The starting design is a nanobody modelled against a helix-turn-helix domain-containing protein.

Target: METYNPSTLLDEIQGLREEVRQVADFIKELKREYSVLEEKIELNSSDVMRLLGISKASLARWRDANAVPYRYVSCNHVLYPFKGLYIAVKSGRVTFKGFRRIEALQRLNAYKDGILKGYLGEDAQNLFEEL

Starting nanobody: QVQLAESGGGLVQAGGSLRLSCAASGRTSLILGMGWFRQAPGKERDFVAGIFWSNGNTYYADSVKGRFTITRDNYKNTLYLQMDSLKPEDTAVYYCKGLVFNLDEVRLEGVWGQGTLVTVSS

The predicted pose of the binder on its target:
């Protein structure tokens, strides 16, 4: 004999709502953590040149014009915050040939995503084994 | 462009110790982590130990926990594997592997060293 029990169904619905809330809270915390890590990403000069396909002279010109953020670690070692570099490319503050701007943005995003995988370290053994 | 070179392999008696080294050269700023694998004759290449640069966490295969210790020298861009209490079962070619961001392909990829032979006699 089948019986319908509204209070059992209500209990199941309430349990599901709590599970959804827990997942939502977890996702919110992950997004905050991801944002904090992204702000810490910095690139050296040679990586910027290769990633964006620009010359040493062009990168120096960008620094001289204050078109990109940068900081010296030592007299021969410059670091470029990822976020500021990305904004400079996206906004058009730096000069690119033809359609290179779109490709540069795609490459910067892929770099960020790759670096953040290493930072989070969640699937470390799987990364070693699969790659 | 990252190149890895292993050294430190050789012949050792059971119960002995060896220290393997893996020197990284080239664009080492692109290395996100490094680790060791080993391949015994007629077997598949198995994970041994790894370390990520970002969080410094170390990971070990169950078969080597408590006996092997992975460390890095940040200054020299060198990875070490200290192998203690060696058993004949540890006999294998040991390979260094780097998790490296490829700027040309814009993706993570694995880079392997040439391998170093470790033989543990009974």

Residues are numbered sequentially along each chain, without an antibody numbering scheme. All structures and binding outcomes here come from computer prediction rather than experiment.

The nanobody uses all three binding loops. CDR1 reaches the target's Ser46, Asp47 and Ile115, while CDR2 lies against its Tyr119 and Ala124. CDR3 spans from the target's Asp47 and Arg50 to its final residue, Leu131. Two framework residues, Phe37 and Phe47, rest on the target's Phe128 and Glu129.

Every substitution is in the nanobody. Each mutant is built from and compared with the current lead, initially the starting design.

## Mutant 1: positions 50 and 104

Glycine 50 to asparagine is paired with aspartate 104 to threonine. Gly50 only grazes the target's Phe128, while Asp104 forms a salt bridge with its Arg50.

Predicted binding is about the same, and neither substitution is kept. Asn50 hydrogen-bonds to the target's Gln125 and packs against Phe128, but Thr104 gives up the salt bridge. Gain and loss may cancel, or both may be minor.

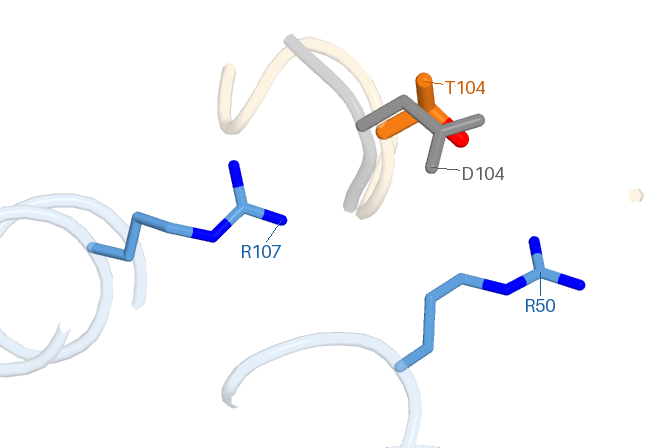
Aspartate 104 to threonine near the target's Arg50 and Arg107, with the old side chain gray, the new one orange and target residues blue. Only one of the repeated predictions is pictured each time, with dashes for its possible hydrogen bonds; the text counts only contacts that most of the models share.

## Mutant 2: position 32

Leucine 32 to isoleucine alters a CDR1 side chain resting on the target's Ile115.

This mutant ranks higher and becomes the current lead. Ile32 keeps that contact, and the nanobody's Asn55 gains a hydrogen bond to the backbone of the target's Tyr119. Isoleucine is just as hydrophobic but branches nearer the main chain, which may seat the neighbouring loops better.

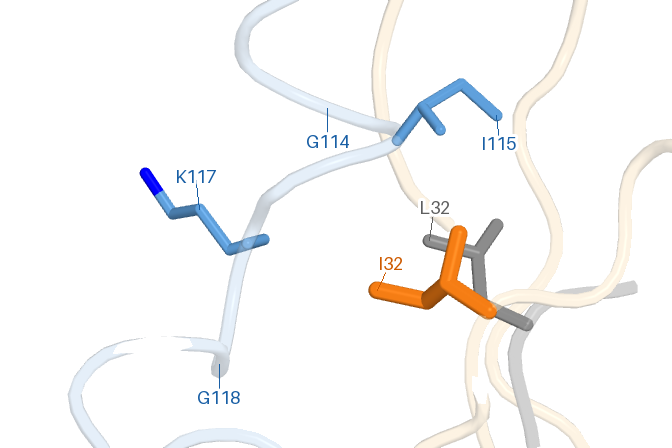
Leucine 32 to isoleucine beside the target's Gly114, Ile115, Lys117 and Gly118.

## Mutant 3: position 97

Lysine 97 to aspartate reverses the charge of a residue that hydrogen-bonds to the backbone of the target's Phe128 and Leu131.

Predicted binding is far weaker, and the model cannot place the nanobody reliably. Lysine's long, positive side chain suits backbone oxygens at the target's acidic tail. Aspartate cannot donate those hydrogen bonds and is probably repelled.

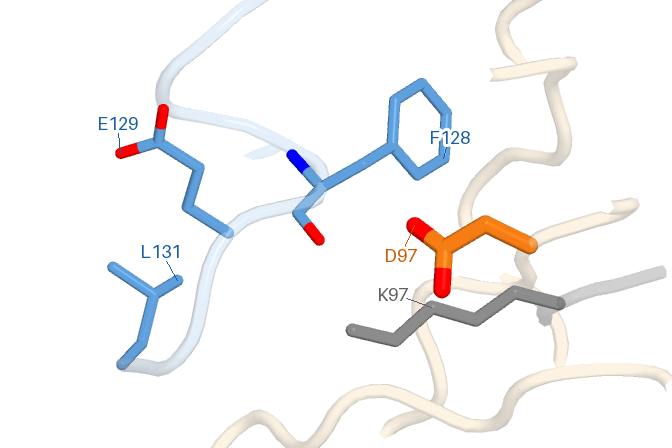
Lysine 97 to aspartate near the target's Phe128, Glu129 and Leu131.

## Mutant 4: positions 52 and 101

Phenylalanine 52 to histidine comes with phenylalanine 101 to glutamate. Phe52 contacts the target's Gly118, Ala124, Leu127 and Phe128, and Phe101 covers its Ala110, Tyr111 and Gly114.

The pair ranks much lower, with no dependable binding arrangement. Both substitutions bring polar groups to largely nonpolar surfaces, where shedding water is likely costly. Either could be responsible.

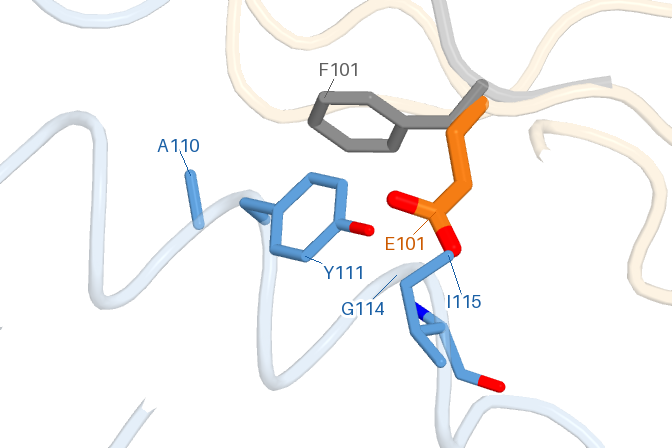
Phenylalanine 101 to glutamate, overlaid on the lead's pose, with the target's Ala110, Tyr111, Gly114 and Ile115.

## Mutant 5: positions 99 and 104

Here the substitutions are leucine 99 to histidine and aspartate 104 to glutamate. Leu99 nestles against the target's Leu127, Phe128 and Leu131. Asp104 pairs with the target's Arg50, and its backbone hydrogen-bonds to Arg107.

The mutant is predicted to bind far more weakly, and its placement is uncertain. Histidine may be too polar for the hydrophobic cluster, or glutamate too long despite its preserved charge.

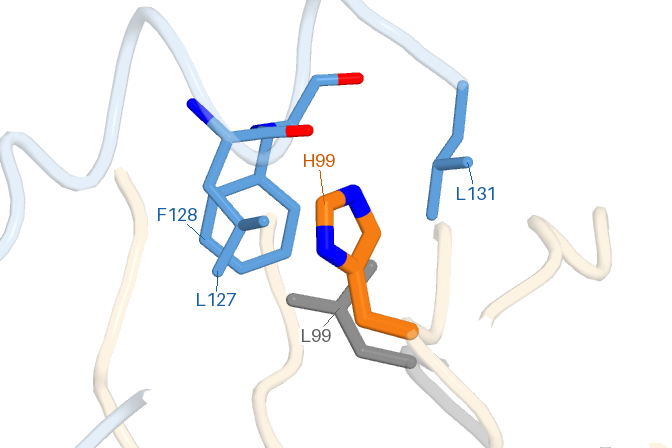
Leucine 99 to histidine beside the target's Leu127, Phe128 and Leu131.

## Mutant 6: positions 54 and 99

Serine 54 to asparagine accompanies leucine 99 to phenylalanine. Ser54 lightly brushes the target's Leu37, Ile115, Lys117 and Tyr119, while Leu99 sits in the same hydrophobic cluster.

This combination ranks lower. Asn54 hydrogen-bonds to the target's Tyr119 and Phe99 retains leucine's partners, but the nanobody's Ser29 loses its hydrogen bond to the target's Asp47. Extra bulk at either site may disturb the fit, though the contacts give no clear explanation.

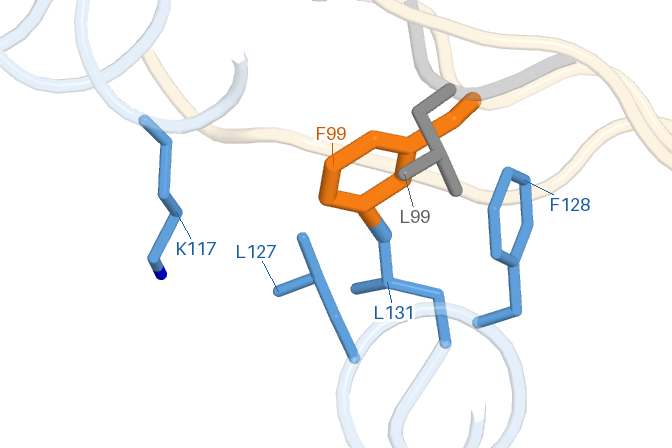
Leucine 99 to phenylalanine among the target's Lys117, Leu127, Phe128 and Leu131.

## Mutant 7: position 27

Arginine 27 to leucine replaces a residue that hydrogen-bonds to the target's Ser46 and forms a salt bridge with Asp47, although it lies near the similarly charged Arg50.

Predicted binding becomes much weaker. Leu27 scarcely reaches the target's Arg50, and the nanobody's Leu103 loses contact with the target's Asp47 and Tyr111. Removing the charge clash apparently cannot make up for leaving this polar patch without a partner.

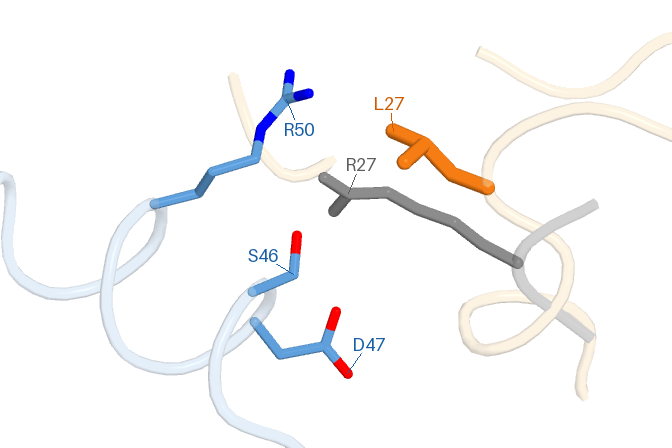
Arginine 27 to leucine near the target's Ser46, Asp47 and Arg50.

## Mutant 8: positions 55 and 110

Asparagine 55 to isoleucine is combined with glycine 110 to isoleucine. Asn55 hydrogen-bonds to the backbone of the target's Gly118 and Tyr119, whereas Gly110 hardly meets its Leu131.

The result ranks far lower, and no trustworthy complex emerges. Isoleucine's side chain cannot make asparagine's hydrogen bonds, and replacing glycine may strain the base of CDR3. The two effects cannot be separated.

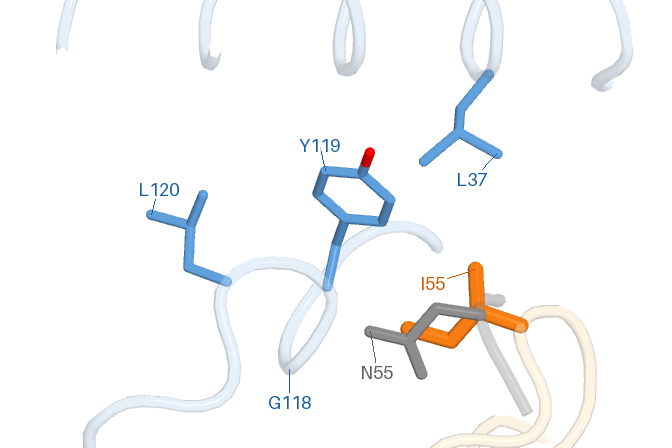
Asparagine 55 to isoleucine, overlaid on the lead's pose, with the target's Leu37, Gly118, Tyr119 and Leu120.

## Mutant 9: position 32

Isoleucine 32 to glutamine changes the residue lying on the target's Ile115.

The mutant is predicted to bind more weakly. Gln32 still touches Ile115, but the nanobody's Asn55 loses its hydrogen bond to the target's Tyr119. That bond is also absent with leucine at position 32, suggesting that isoleucine's shape matters as well as its hydrophobicity.

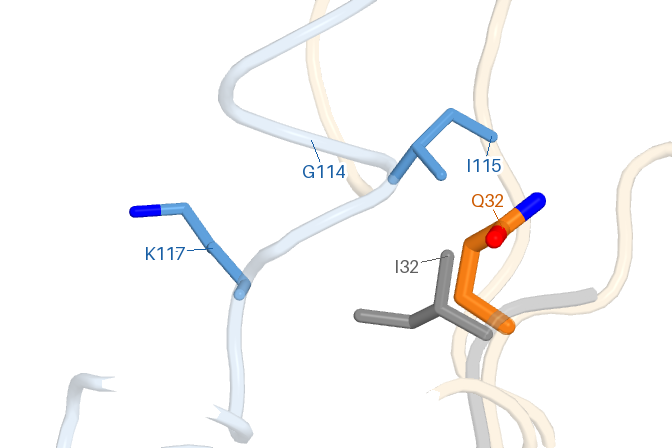
Isoleucine 32 to glutamine beside the target's Gly114, Ile115 and Lys117.

## Mutant 10: positions 27 and 52

Arginine 27 to lysine joins phenylalanine 52 to leucine. Arg27 engages the target's Ser46 and Asp47 close to Arg50, and Phe52 lies across its Gly118, Ala124, Leu127 and Phe128.

Predicted binding is stronger, so both substitutions enter the current lead. Lys27 keeps the hydrogen bond and salt bridge without crowding Arg50, and Leu52 keeps all those partners except Gly118. The nanobody's Ser54 now contacts the target's Leu116 and bonds to the Lys117 backbone, although Asn55 loses its bond to Tyr119. Either smaller side chain may ease the fit while preserving the chemistry.

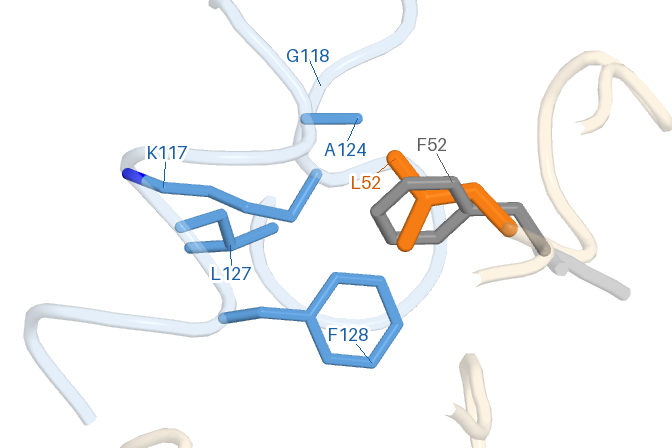
Phenylalanine 52 to leucine among the target's Lys117, Gly118, Ala124, Leu127 and Phe128.

## Mutant 11: positions 59 and 108

Tyrosine 59 to methionine is tested with leucine 108 to phenylalanine. Tyr59 leans on the target's Ala124, and Leu108 fits against its Gly114, Lys117 and Leu131.

This mutant ranks much lower and cannot be positioned with confidence. Phenylalanine may overfill leucine's space, or flexible methionine may be a poor replacement for tyrosine's flat ring.

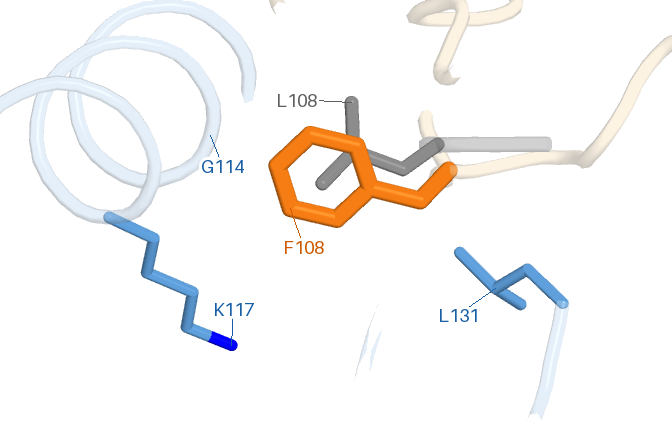
Leucine 108 to phenylalanine near the target's Gly114, Lys117 and Leu131.

## Mutant 12: position 104

Aspartate 104 to glutamine removes the charge that pairs with the target's Arg50.

Far weaker binding is predicted. Gln104 only skims the target's Arg50 and Arg107, and the nanobody's Ser54 loses its contacts with Leu116 and Lys117. Charge may not be the whole story, since threonine was tolerated alongside Asn50 in an earlier lead. Glutamate also appeared in a much lower-ranked mutant, so a short side chain may matter too.

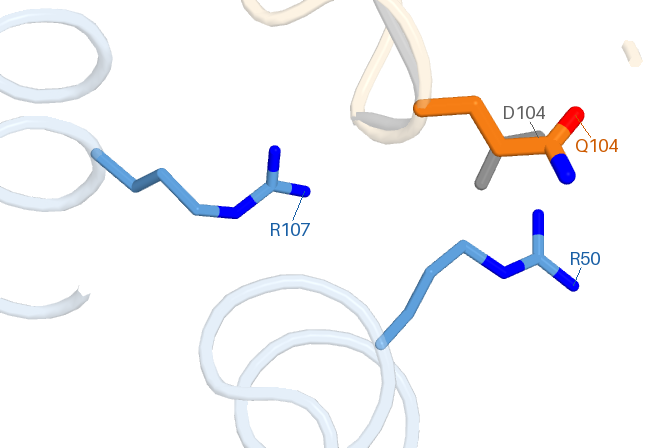
Aspartate 104 to glutamine near the target's Arg50 and Arg107.

## Mutant 13: positions 99 and 110

Leucine 99 to proline comes with glycine 110 to tyrosine. Leu99 contacts the target's Leu127, Phe128 and Leu131, the last of which Gly110 just brushes.

The mutant ranks far lower. Pro99 no longer reaches Leu131, and Tyr110 makes only faint contact with the target's Lys117. The nanobody shifts, and its Lys27 lets go of the target's Ser46 and Asp47. Proline's rigidity or tyrosine's bulk could be reshaping CDR3.

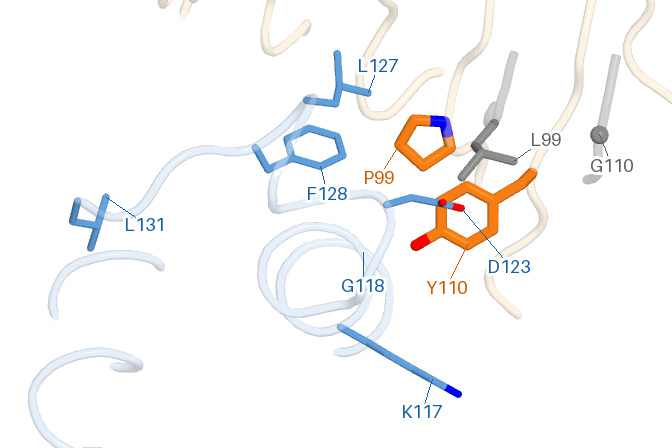
Leucine 99 to proline and glycine 110 to tyrosine, with the target's Lys117, Leu127, Phe128 and Leu131.

## Mutant 14: positions 29 and 103

Serine 29 to histidine is paired with leucine 103 to isoleucine. Ser29 now barely reaches the target's Asn44 and Asp47. Leu103 packs against the target's Asp47, Arg50, Leu51 and Tyr111, with a backbone hydrogen bond to Arg107.

The pair is predicted to bind more tightly and becomes the current lead. His29 hydrogen-bonds to both Asn44 and Asp47, while Ile103 keeps the packing but not the backbone bond. The nanobody's Lys27 releases the target's Ser46 and Asp47 and sits near Arg50. Histidine plausibly takes over as Asp47's partner, though isoleucine may also contribute.

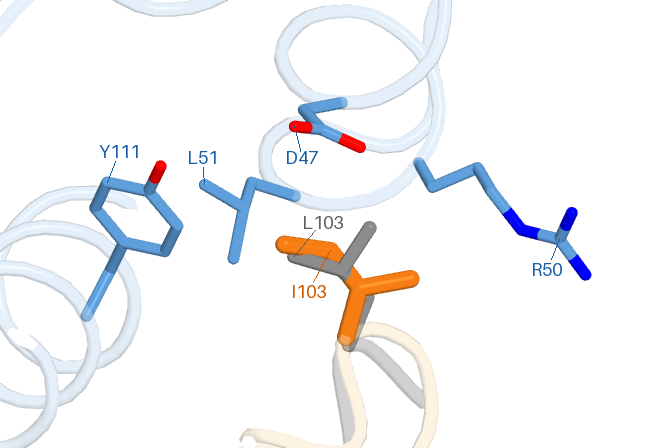
Leucine 103 to isoleucine against the target's Asp47, Arg50, Leu51 and Tyr111.

## Mutant 15: position 29

Histidine 29 to phenylalanine swaps the ring that hydrogen-bonds to the target's Asn44 and Asp47.

Predicted binding is much weaker, with no reliable placement. Phenylalanine lacks histidine's ring nitrogens, so this site probably needs hydrogen bonding more than aromatic bulk.

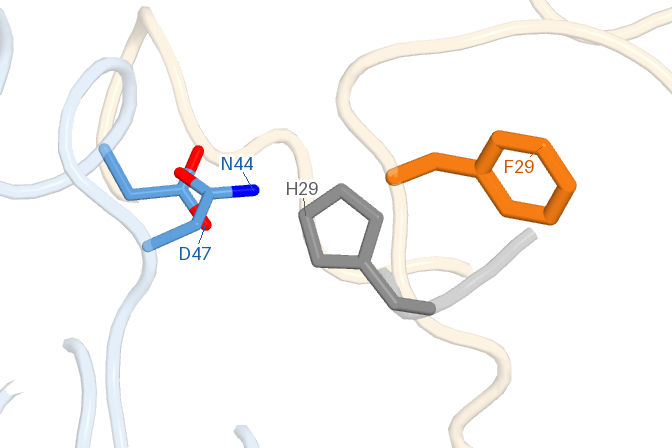
Histidine 29 to phenylalanine, overlaid on the lead's pose, with the target's Asn44 and Asp47.

## The final design and what the target favors

Mutant 14 is the best overall. It carries Lys27, His29, Ile32, Leu52 and Ile103, ranks far higher than the starting design, and has a confidently predicted interface.

Final nanobody: QVQLAESGGGLVQAGGSLRLSCAASGKTHLIIGMGWFRQAPGKERDFVAGILWSNGNTYYADSVKGRFTITRDNYKNTLYLQMDSLKPEDTAVYYCKGLVFNIDEVRLEGVWGQGTLVTVSS

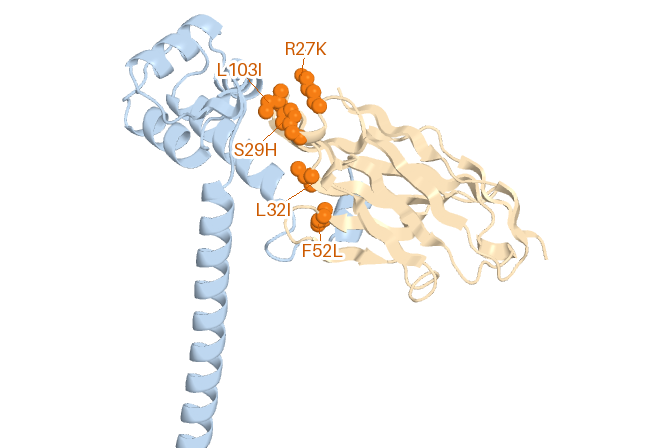
The final complex, with the target pale blue, the nanobody pale orange and side chains that differ from the start as orange spheres.

The predictions favor a close-fitting hydrophobic core. The nanobody's Phe37, Phe47, Leu52 and Leu99 gather around the target's Phe128, while Ile32, Phe101, Ile103 and Leu108 cover the surface around the target's Tyr111 to Ile115. Of these, only position 32 was varied alone, and it prefers isoleucine.

Around that core, the predictions favor specific polar partners: Lys97 for the backbone at the target's tail, short, acidic Asp104 for its Arg50, and His29 for its Asn44 and Asp47. The nanobody's Ser54 and Asn55 bond to the target's backbone from Lys117 to Tyr119, and position 27 does best with a basic residue.

The clearest things to avoid are leucine at 27, phenylalanine at 29, aspartate at 97 and glutamine at 104. Paired substitutions also suggest, less firmly, avoiding polar groups in the core and extra bulk at 99, 108 and 110.